# Nanobody designs against natural killer cell receptor 2B4

The target was the Ig-like domain of human natural killer cell receptor 2B4.

Target sequence: PDKVEKPRLQGQGKILDRGRCQVALSCLVSRDGNVSYAWYRGSKLIQTAGNLTYLDEEVDINGTHTYTCNVSNPVSWESHTLNLT

Starting nanobody sequence: EVQLVESGGGLVQPGGSLRLSCAASGFVRLLVSTGWFRQAPGQEREFVALIIPIQRVTDYSDSAKGRFTISRDNAKNTVYLQMNSLKPEDTGVYFCAATAFVEPLRNDKDYDYWGQGTQVTVSS

Structure prediction before any mutation:
């Protein structure tokens, strides 16, 4: 198979009460067959419910949060890291 | 369903200032990535500035750096473009646009939603 391309991220935040924010992210690759997706919070692999291309997280607006989408196939991998500050 | 409405354009002398507003009607509390573009008659639309609120990232074209400031008021769900030291070359219709991508994108083709534009004229 061909080398995977760097994934692109889509997303938005929604302001909640009490200094919280809902962040919804989607991880996109142009050729999405034969690829595996993984999400990381910082360096920790996280389990997403259902759709592996999608992450929905509640965060502290004042905190620093880092999320990475990793995509891989048998011959390569690529990632995209988003810093929420 | 996202609707963007620009305002604040007008006629100003060289060296003057204007503040443009981009209000996202129909949505409350959404932190959407927003860009400003401008278009002079007979020219292609060109990038001016962008803001990615969930990353606290801003970016500017070379012609805007040092003169323009993009900002966001989350309570009003409004993005502003403060334009200082205006030049006749800044004349054009200014559009705000929104994208779902969370990266600094300068190409207008990467933006999905567009306002109708507000005219800025810099003339003595």
């Amino acid at each position: 198979p061909d080398k995977v391309e760097k994934p692109r991220l889509q997303g938005q935040g929604k302001i909640l009460d009490r200094g919280r924010c809902q962040v919804a992210l989607s991880c996109l690759v142009s050729r999405d067959g034969n690829v595996s997706y993984a999400w990381y919070r910082g360096s920790k692999l996280i389990q997403t419910a259902g759709n592996l291309t999608y992450l929905d997280e509640e965060v502290d607006i004042n905190g620093t949060h880092t999320y990475t989408c990793n995509v891989s196939n048998p011959v390569s991998w690529e990632s995209h890291t988003l810093n929420l500050t | 369903e996202v609707q963007l409405v620009e305002s604040g354009g007008g006629l100003v002398q060289p060296g003057g200032s204007l503040r443009l507003s981009c209000a996202a009607s129909g949505f409350v509390r959404l932190l959407v990535s927003t860009g400003w573009f401008r278009q002079a008659p007979g020219q292609e639309r060109e990038f001016v500035a962008l803001i990615i609120p969930i990353q606290r990232v801003t970016d500017y074209s070379d012609s805007a750096k040092g003169r323009f400031t993009i900002s966001r008021d989350n309570a009003k769900n409004t993005v502003y473009l403060q334009m200082n030291s205006l030049k006749p070359e800044d004349t054009g219709v200014y559009f705000c646009a929104a994208t779902a991508f969370v990266e600094p994108l300068r190409n207008d083709k990467d933006y999905d939603y567009w306002g109708q534009g507000t005219q800025v004229t810099v003339s003595s």

All structures and outcomes described here were computed with a structural model and remain plausible predictions, untested by experiment.

## Design 1: L30I+I54L

In the starting binder, L30 in CDR1 grazed target Q12, G13 and K14, while I54 in CDR2 rested against target L84. When it came to L30I+I54L, predicted binding got better, and this design became the parent.

I30 sat more firmly against target Q12 and K14, and L54 reached target G11 and Q12 as well as L84. Both replacements moved a branch point without changing size or hydrophobicity, so the gain probably came from shape, at either site or both.

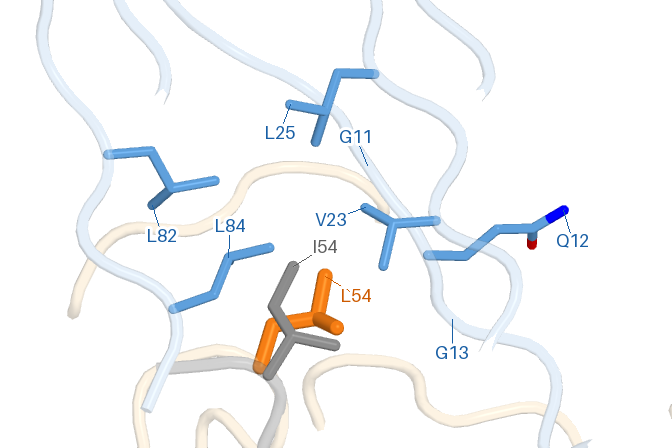
I54L near target G11, Q12 and L84, with the old side chain gray, the new one orange and target residues blue. Dashes in these pictures mark polar contacts in a single prediction; the text follows the consensus of the predictions, so the two can differ.

## Design 2: R29I+L54F

Binder R29 in CDR1 lay against target I15 and shared a backbone hydrogen bond with it, and L54 touched target G11, Q12 and L84. The R29I+L54F variant's predicted affinity decreased sharply.

The model could not place this binder reliably. A phenyl ring may have been too bulky at position 54, or the loss of arginine may have unsettled CDR1.

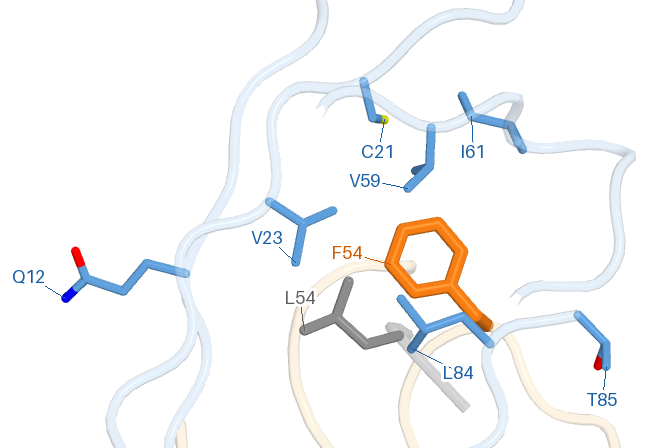
L54F beside target Q12, V23 and L84.

## Design 3: L31R+Q55L

Binder L31 in CDR1 covered target G13 and I15, with a backbone hydrogen bond to G13, and Q55 in CDR2 leaned on target L82. Relative to the parent, L31R+Q55L greatly weakened the modelled association.

No dependable arrangement of the complex emerged. Putting a charge where leucine had met a nonpolar surface was one plausible cost, though Q55L could also have contributed.

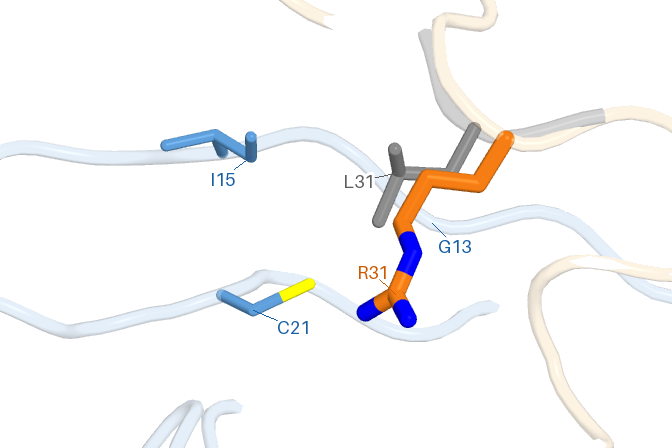
L31R with target G13, I15 and C21.

## Design 4: L54V+V102Y

Binder L54 contacted target G11, Q12 and L84. V102 in CDR3 paired its backbone with target L9 and nestled among L9, G11 and L82. In summary, L54V+V102Y was a large predicted setback.

The binder's position became uncertain. Tyrosine may have crowded a site suited to valine, while the shorter side chain at position 54 may have lost reach.

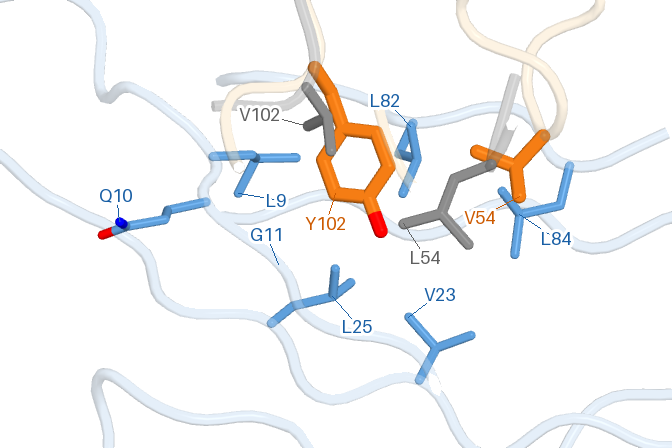
L54V+V102Y among target L9, G11, L82 and L84.

## Design 5: V28T+S33Q

Neither V28 nor S33, both in the binder's CDR1, had a lasting contact with the target. V28T+S33Q seemed to enhance affinity in the model, and both replacements were carried forward.

T28 only brushed target K14, and Q33 made no consistent contact. Elsewhere, binder V32 met target Q12, L54 met target G13, and Q55 gained a backbone hydrogen bond to target T85, while V102 lost touch with target G11. The benefit was probably indirect, perhaps through a shift in how the loops sat.

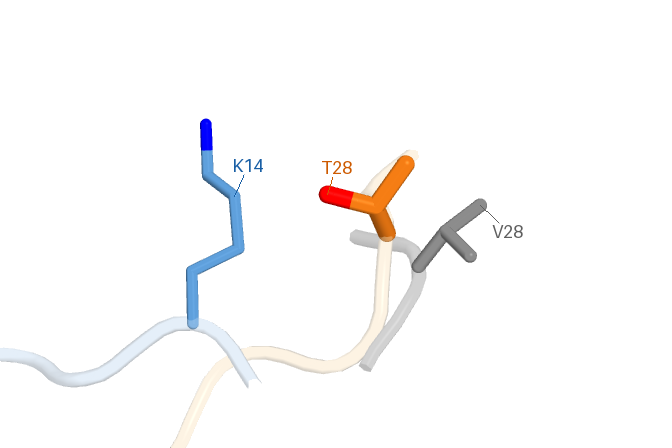
V28T next to target K14.

## Design 6: F101R

Binder F101 in CDR3 lay across target R8, Q10 and L28. Per the model, F101R probably impaired recognition of the target severely.

There was no trustworthy complex to inspect, but this single replacement showed that position 101 mattered. Arginine removed an aromatic face and would have brought a positive charge close to target R8, both likely penalties.

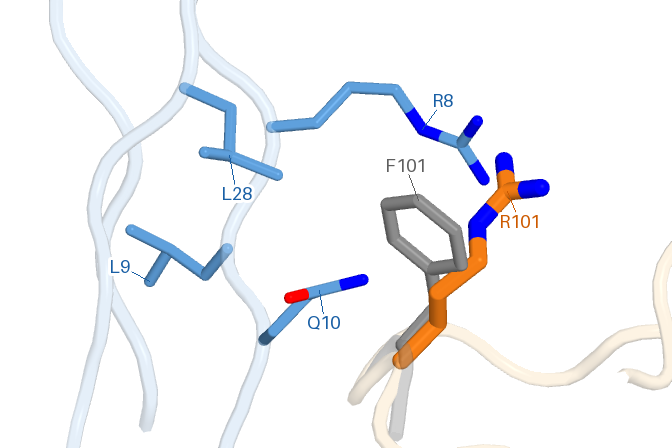
F101R overlaid on the parent's pose, near target R8, Q10 and L28.

## Design 7: L31K+Q55H

Binder L31 still touched target G13 and I15 and bonded to the G13 backbone. Q55 contacted target L82 and had its backbone hydrogen bond to T85. When it came to L31K+Q55H, predicted binding got much worse.

The model found no convincing way to seat the binder. As in design 3, a positive charge at position 31 came with the loss of Q55, so the two possible causes remained entangled.

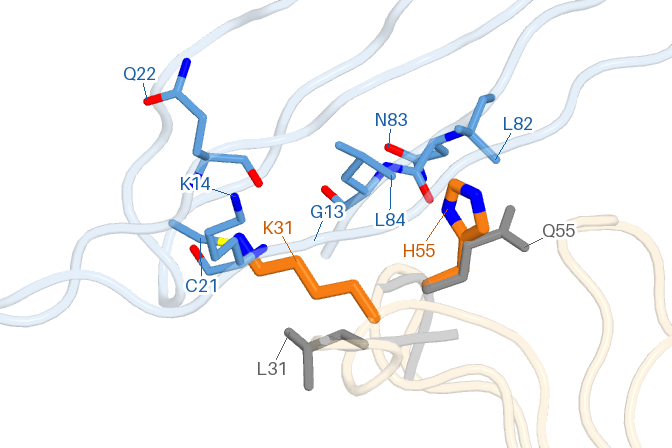
L31K+Q55H overlaid on the parent's pose, near target G13, K14, L82 and L84.

## Design 8: E103Q

Binder E103 in CDR3 formed a salt bridge with target R8. The E103Q variant's computed affinity decreased steeply.

Its binding geometry was unresolved. Glutamine has nearly the size and shape of glutamate but no charge, which suggested that the attraction to target R8 was an important anchor.

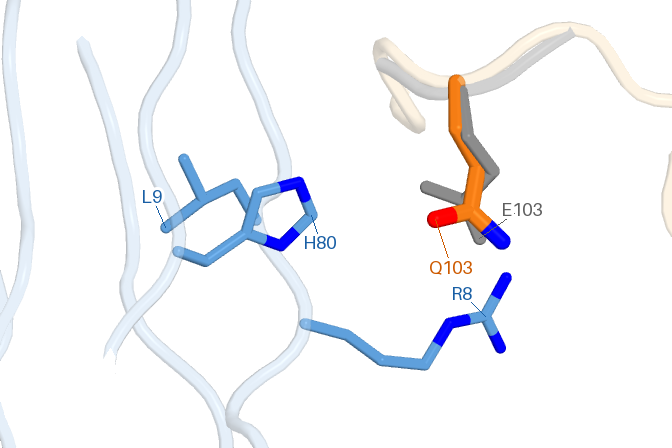
E103Q overlaid on the parent's pose, with target R8, L9 and H80.

## Design 9: I30N+L54V

Binder I30 rested on target Q12. L54 touched target Q12, G13 and V23 and shared a backbone hydrogen bond with T85. Relative to the parent, I30N+L54V weakened the predicted association by a wide margin.

No reliable contacts could be read. Both replacements removed hydrophobic surface, a possible cause of the loss. L54V had now appeared in two poor designs, though never alone.

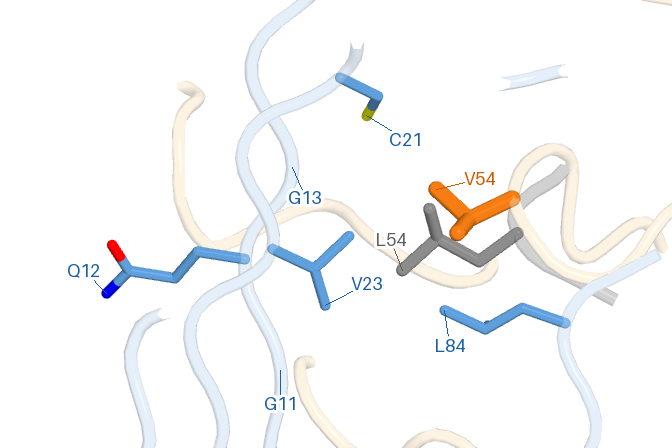
L54V near target Q12, G13, V23 and L84.

## Design 10: F101W+D108S

Binder F101 covered target R8, Q10 and L28, whereas D108, also in CDR3, had no stable partner on the target. In summary, F101W+D108S was a predicted improvement, and it became the parent.

W101 kept the old contacts and added target L9, while S108 stayed uninvolved. CDR1 also rearranged: I30 reached target I15, R29 lost its packing and hydrogen bond there, and L31 lost its bond to target G13. The broader indole ring was the likelier source of the gain, but an effect of removing the binder's D108 charge could not be excluded.

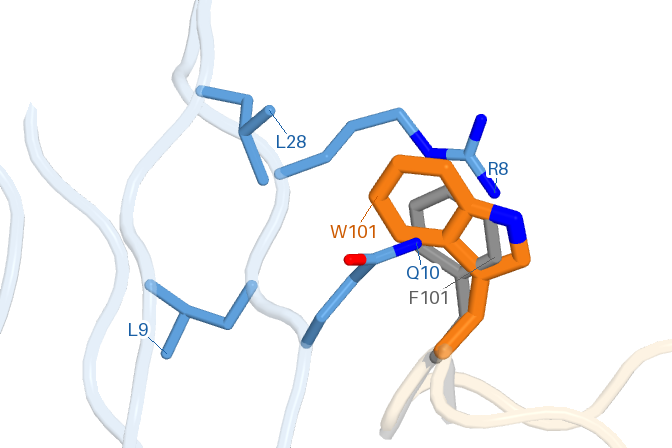
F101W against target R8, L9, Q10 and L28.

## Design 11: E103L

Binder E103 had kept its salt bridge to target R8 in the new parent. E103L seemed to diminish predicted affinity drastically.

The model no longer settled on a clear binding mode. With both a polar and a hydrophobic neutral residue faring badly here, the negative charge looked like the feature that counted.

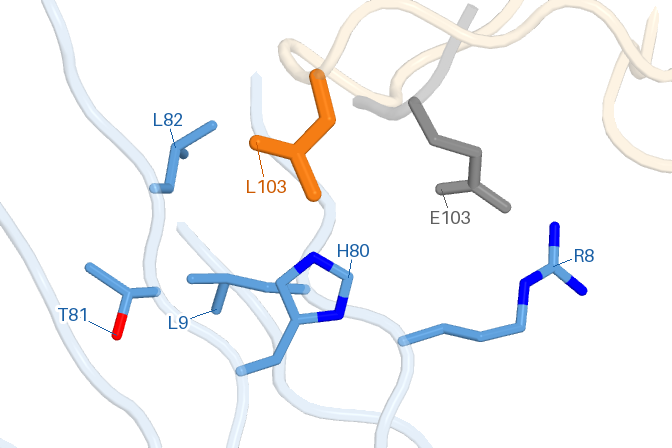
E103L near target R8, H80 and L82.

## Design 12: I30W+E103Q

Binder I30 now touched target G13 and I15 and made a backbone hydrogen bond with G13, while E103 paired with target R8. Per the model, I30W+E103Q probably impaired recognition to a large degree.

The complex was too uncertain to interpret. E103Q alone had been enough for a large loss in design 8, so this result said little about I30W except that it did not compensate.

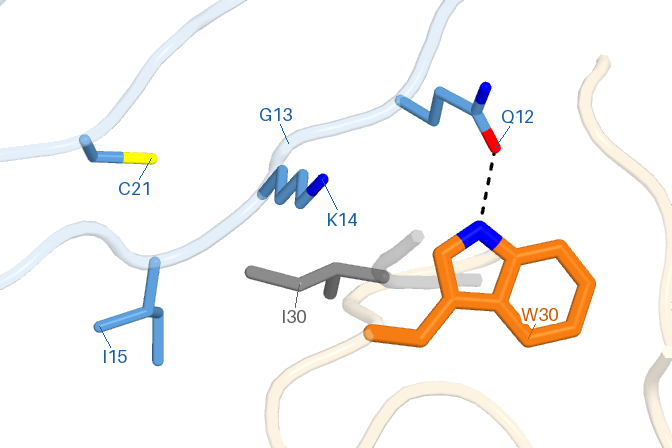
I30W alongside target G13, K14 and I15.

## Design 13: V32A

Binder V32 in CDR1 sat against target G11 and Q12. When it came to V32A, modelled binding got better, and the replacement was kept in the parent.

A32 gave up the contact with target Q12 but stayed on G11 and gained a backbone hydrogen bond with it. The smaller side chain probably let the two main chains approach, which a target glycine, having no side chain, would readily allow.

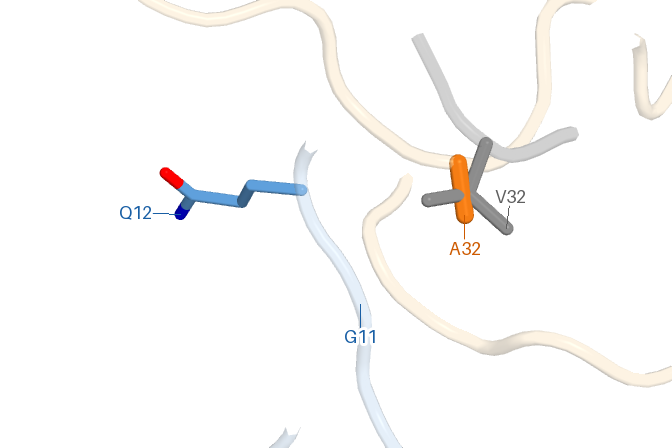
V32A facing target G11 and Q12.

## Design 14: A32Y+R56F

Binder A32 touched and hydrogen-bonded to target G11. R56 in CDR2 lay against target T85 and hydrogen-bonded to its backbone. The A32Y+R56F variant's predicted affinity decreased.

Y32 still touched target G11, and F56 contacted target I61 and T85, but both hydrogen bonds were gone. The added aromatic surface apparently did not repay their loss.

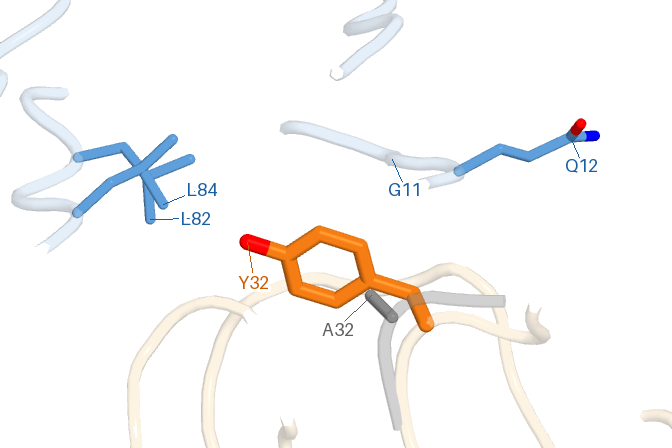
A32Y with target G11, Q12, L82 and L84.

## Design 15: A32N+W101Y

Binder A32 was paired with the backbone of target G11, and W101 spanned target R8, L9, Q10 and L28. Relative to the parent, A32N+W101Y strongly weakened the computed association.

N32 hardly reached target G11, and Y101 missed target L9. Binder L31 also lost its contact with target Q12, and L54 its backbone bond with target T85. A larger residue at 32 and a smaller ring at 101 may together have loosened all three loops.

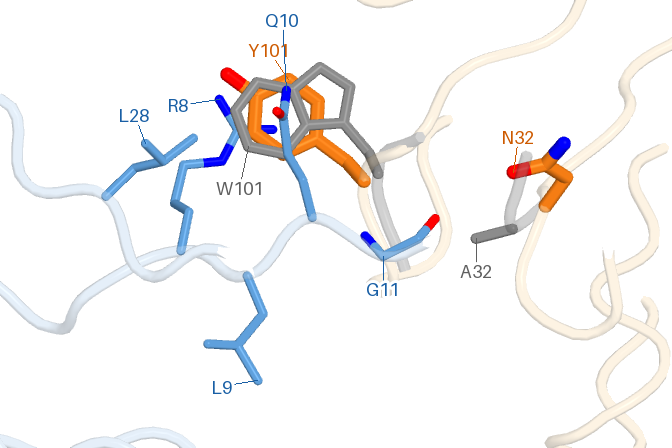
A32N+W101Y along target R8, L9, Q10 and G11.

## Design 16: W101Q

The indole of binder W101 lay over target R8, L9, Q10 and L28. In summary, W101Q was a major predicted setback.

The binder could not be positioned with confidence. Glutamine is neutral, so charge repulsion could not explain both this result and F101R. The loss of a broad aromatic surface fitted both.

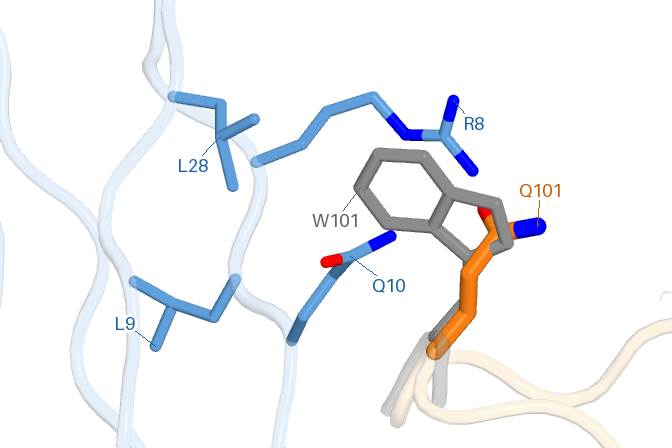
W101Q overlaid on the parent's pose, with target R8, L9, Q10 and L28.

## Design 17: R29I+W101F

Binder R29 by now rested on target Q12 and G13 and formed a salt bridge with target D56. W101 touched target R8, L9, Q10 and L28. R29I+W101F seemed to diminish modelled affinity greatly.

I29 had no persistent contact, and F101 fell short of target L9. Binder T28 picked up target I15, and L31 picked up target G13 and C21, but I30 lost its backbone bond to G13 and A32 left target G11 altogether. Losing the salt bridge may have let CDR1 slip, with the smaller ring a possible further cost.

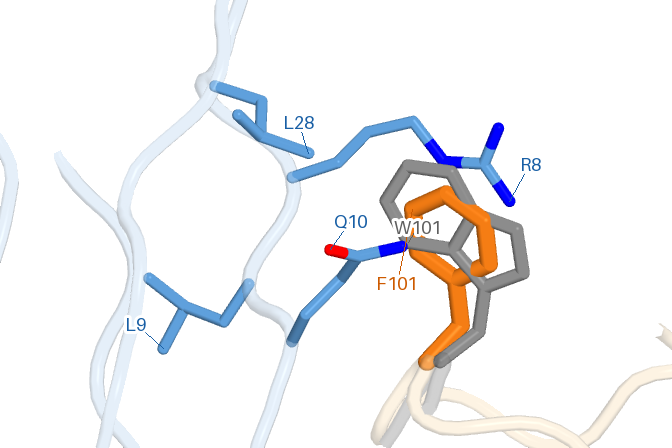
W101F beside target R8, L9, Q10 and L28.

## Design 18: R29D+W101Y

Binder R29 bridged to target D56 and touched Q12 and G13, while W101 covered target R8, L9, Q10 and L28. Per the model, R29D+W101Y probably impaired recognition heavily.

D29 contacted only target K14, and Y101 again lacked target L9. Aspartate could not pair with the like-charged target D56, so both replacements removed an interaction, and either could have driven the decline.

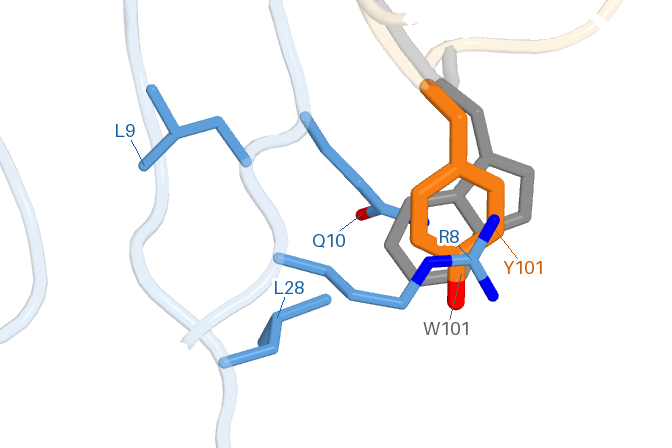
W101Y near target R8, L9, Q10 and L28.

## Design 19: R29T+V102W

Binder R29 engaged target Q12, G13 and D56. V102 hydrogen-bonded to the backbone of target L9 and touched L9, Q10 and L82. When it came to R29T+V102W, predicted binding got far worse.

W102 kept those interactions and added target V23 and L25. However, T29 retained only target Q12, and binder A32 lost both its bond and its contact with target G11. The extra hydrophobic contact apparently could not offset these losses, and the bulky ring may itself have displaced A32.

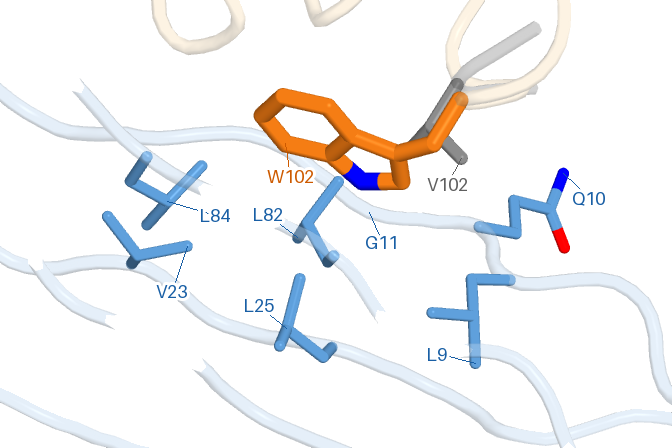
V102W among target L9, V23, L25 and L82.

## The best design

Design 13 was the best overall. It carried V28T+L30I+V32A+S33Q+I54L+F101W+D108S and was predicted to bind far better than the starting nanobody, with moderate confidence in its modelled interface.

Final sequence: EVQLVESGGGLVQPGGSLRLSCAASGFTRILAQTGWFRQAPGQEREFVALIIPLQRVTDYSDSAKGRFTISRDNAKNTVYLQMNSLKPEDTGVYFCAATAWVEPLRNSKDYDYWGQGTQVTVSS

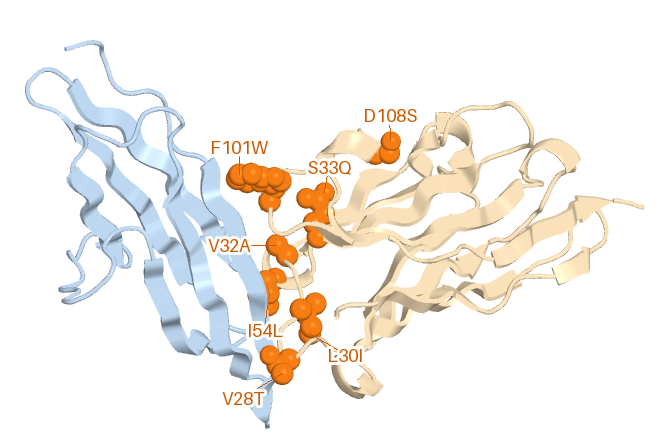
The whole final complex, with the target pale blue, the binder pale orange and side chains that differ from the start as orange spheres.

## What the target wanted from a binder

The predictions favored a binder that paired its backbone with the target strand running from R8 to I15: binder V102 with target L9, A100 and A32 with target G11, and I30 with target G13. CDR2 held a second patch, with L54 and R56 bonded to the backbone of target T85 and Q55 against target L82.

Single replacements gave the clearest preferences in the binder: a negative charge at 103 for target R8, an aromatic ring at 101, and a small residue at 32. Paired replacements pointed less firmly to tryptophan as the best ring at 101, arginine at 29 for target D56, aliphatic residues at 30, 31 and 54, and a compact valine at 102.

The predictions disfavored neutralizing binder E103 or removing the ring at 101. Designs that enlarged 32 or 102, replaced R29, or combined a positive charge at 31 with the loss of Q55 also fared poorly. Added bulk was not rewarded when it came with the loss of backbone hydrogen bonds and a salt bridge.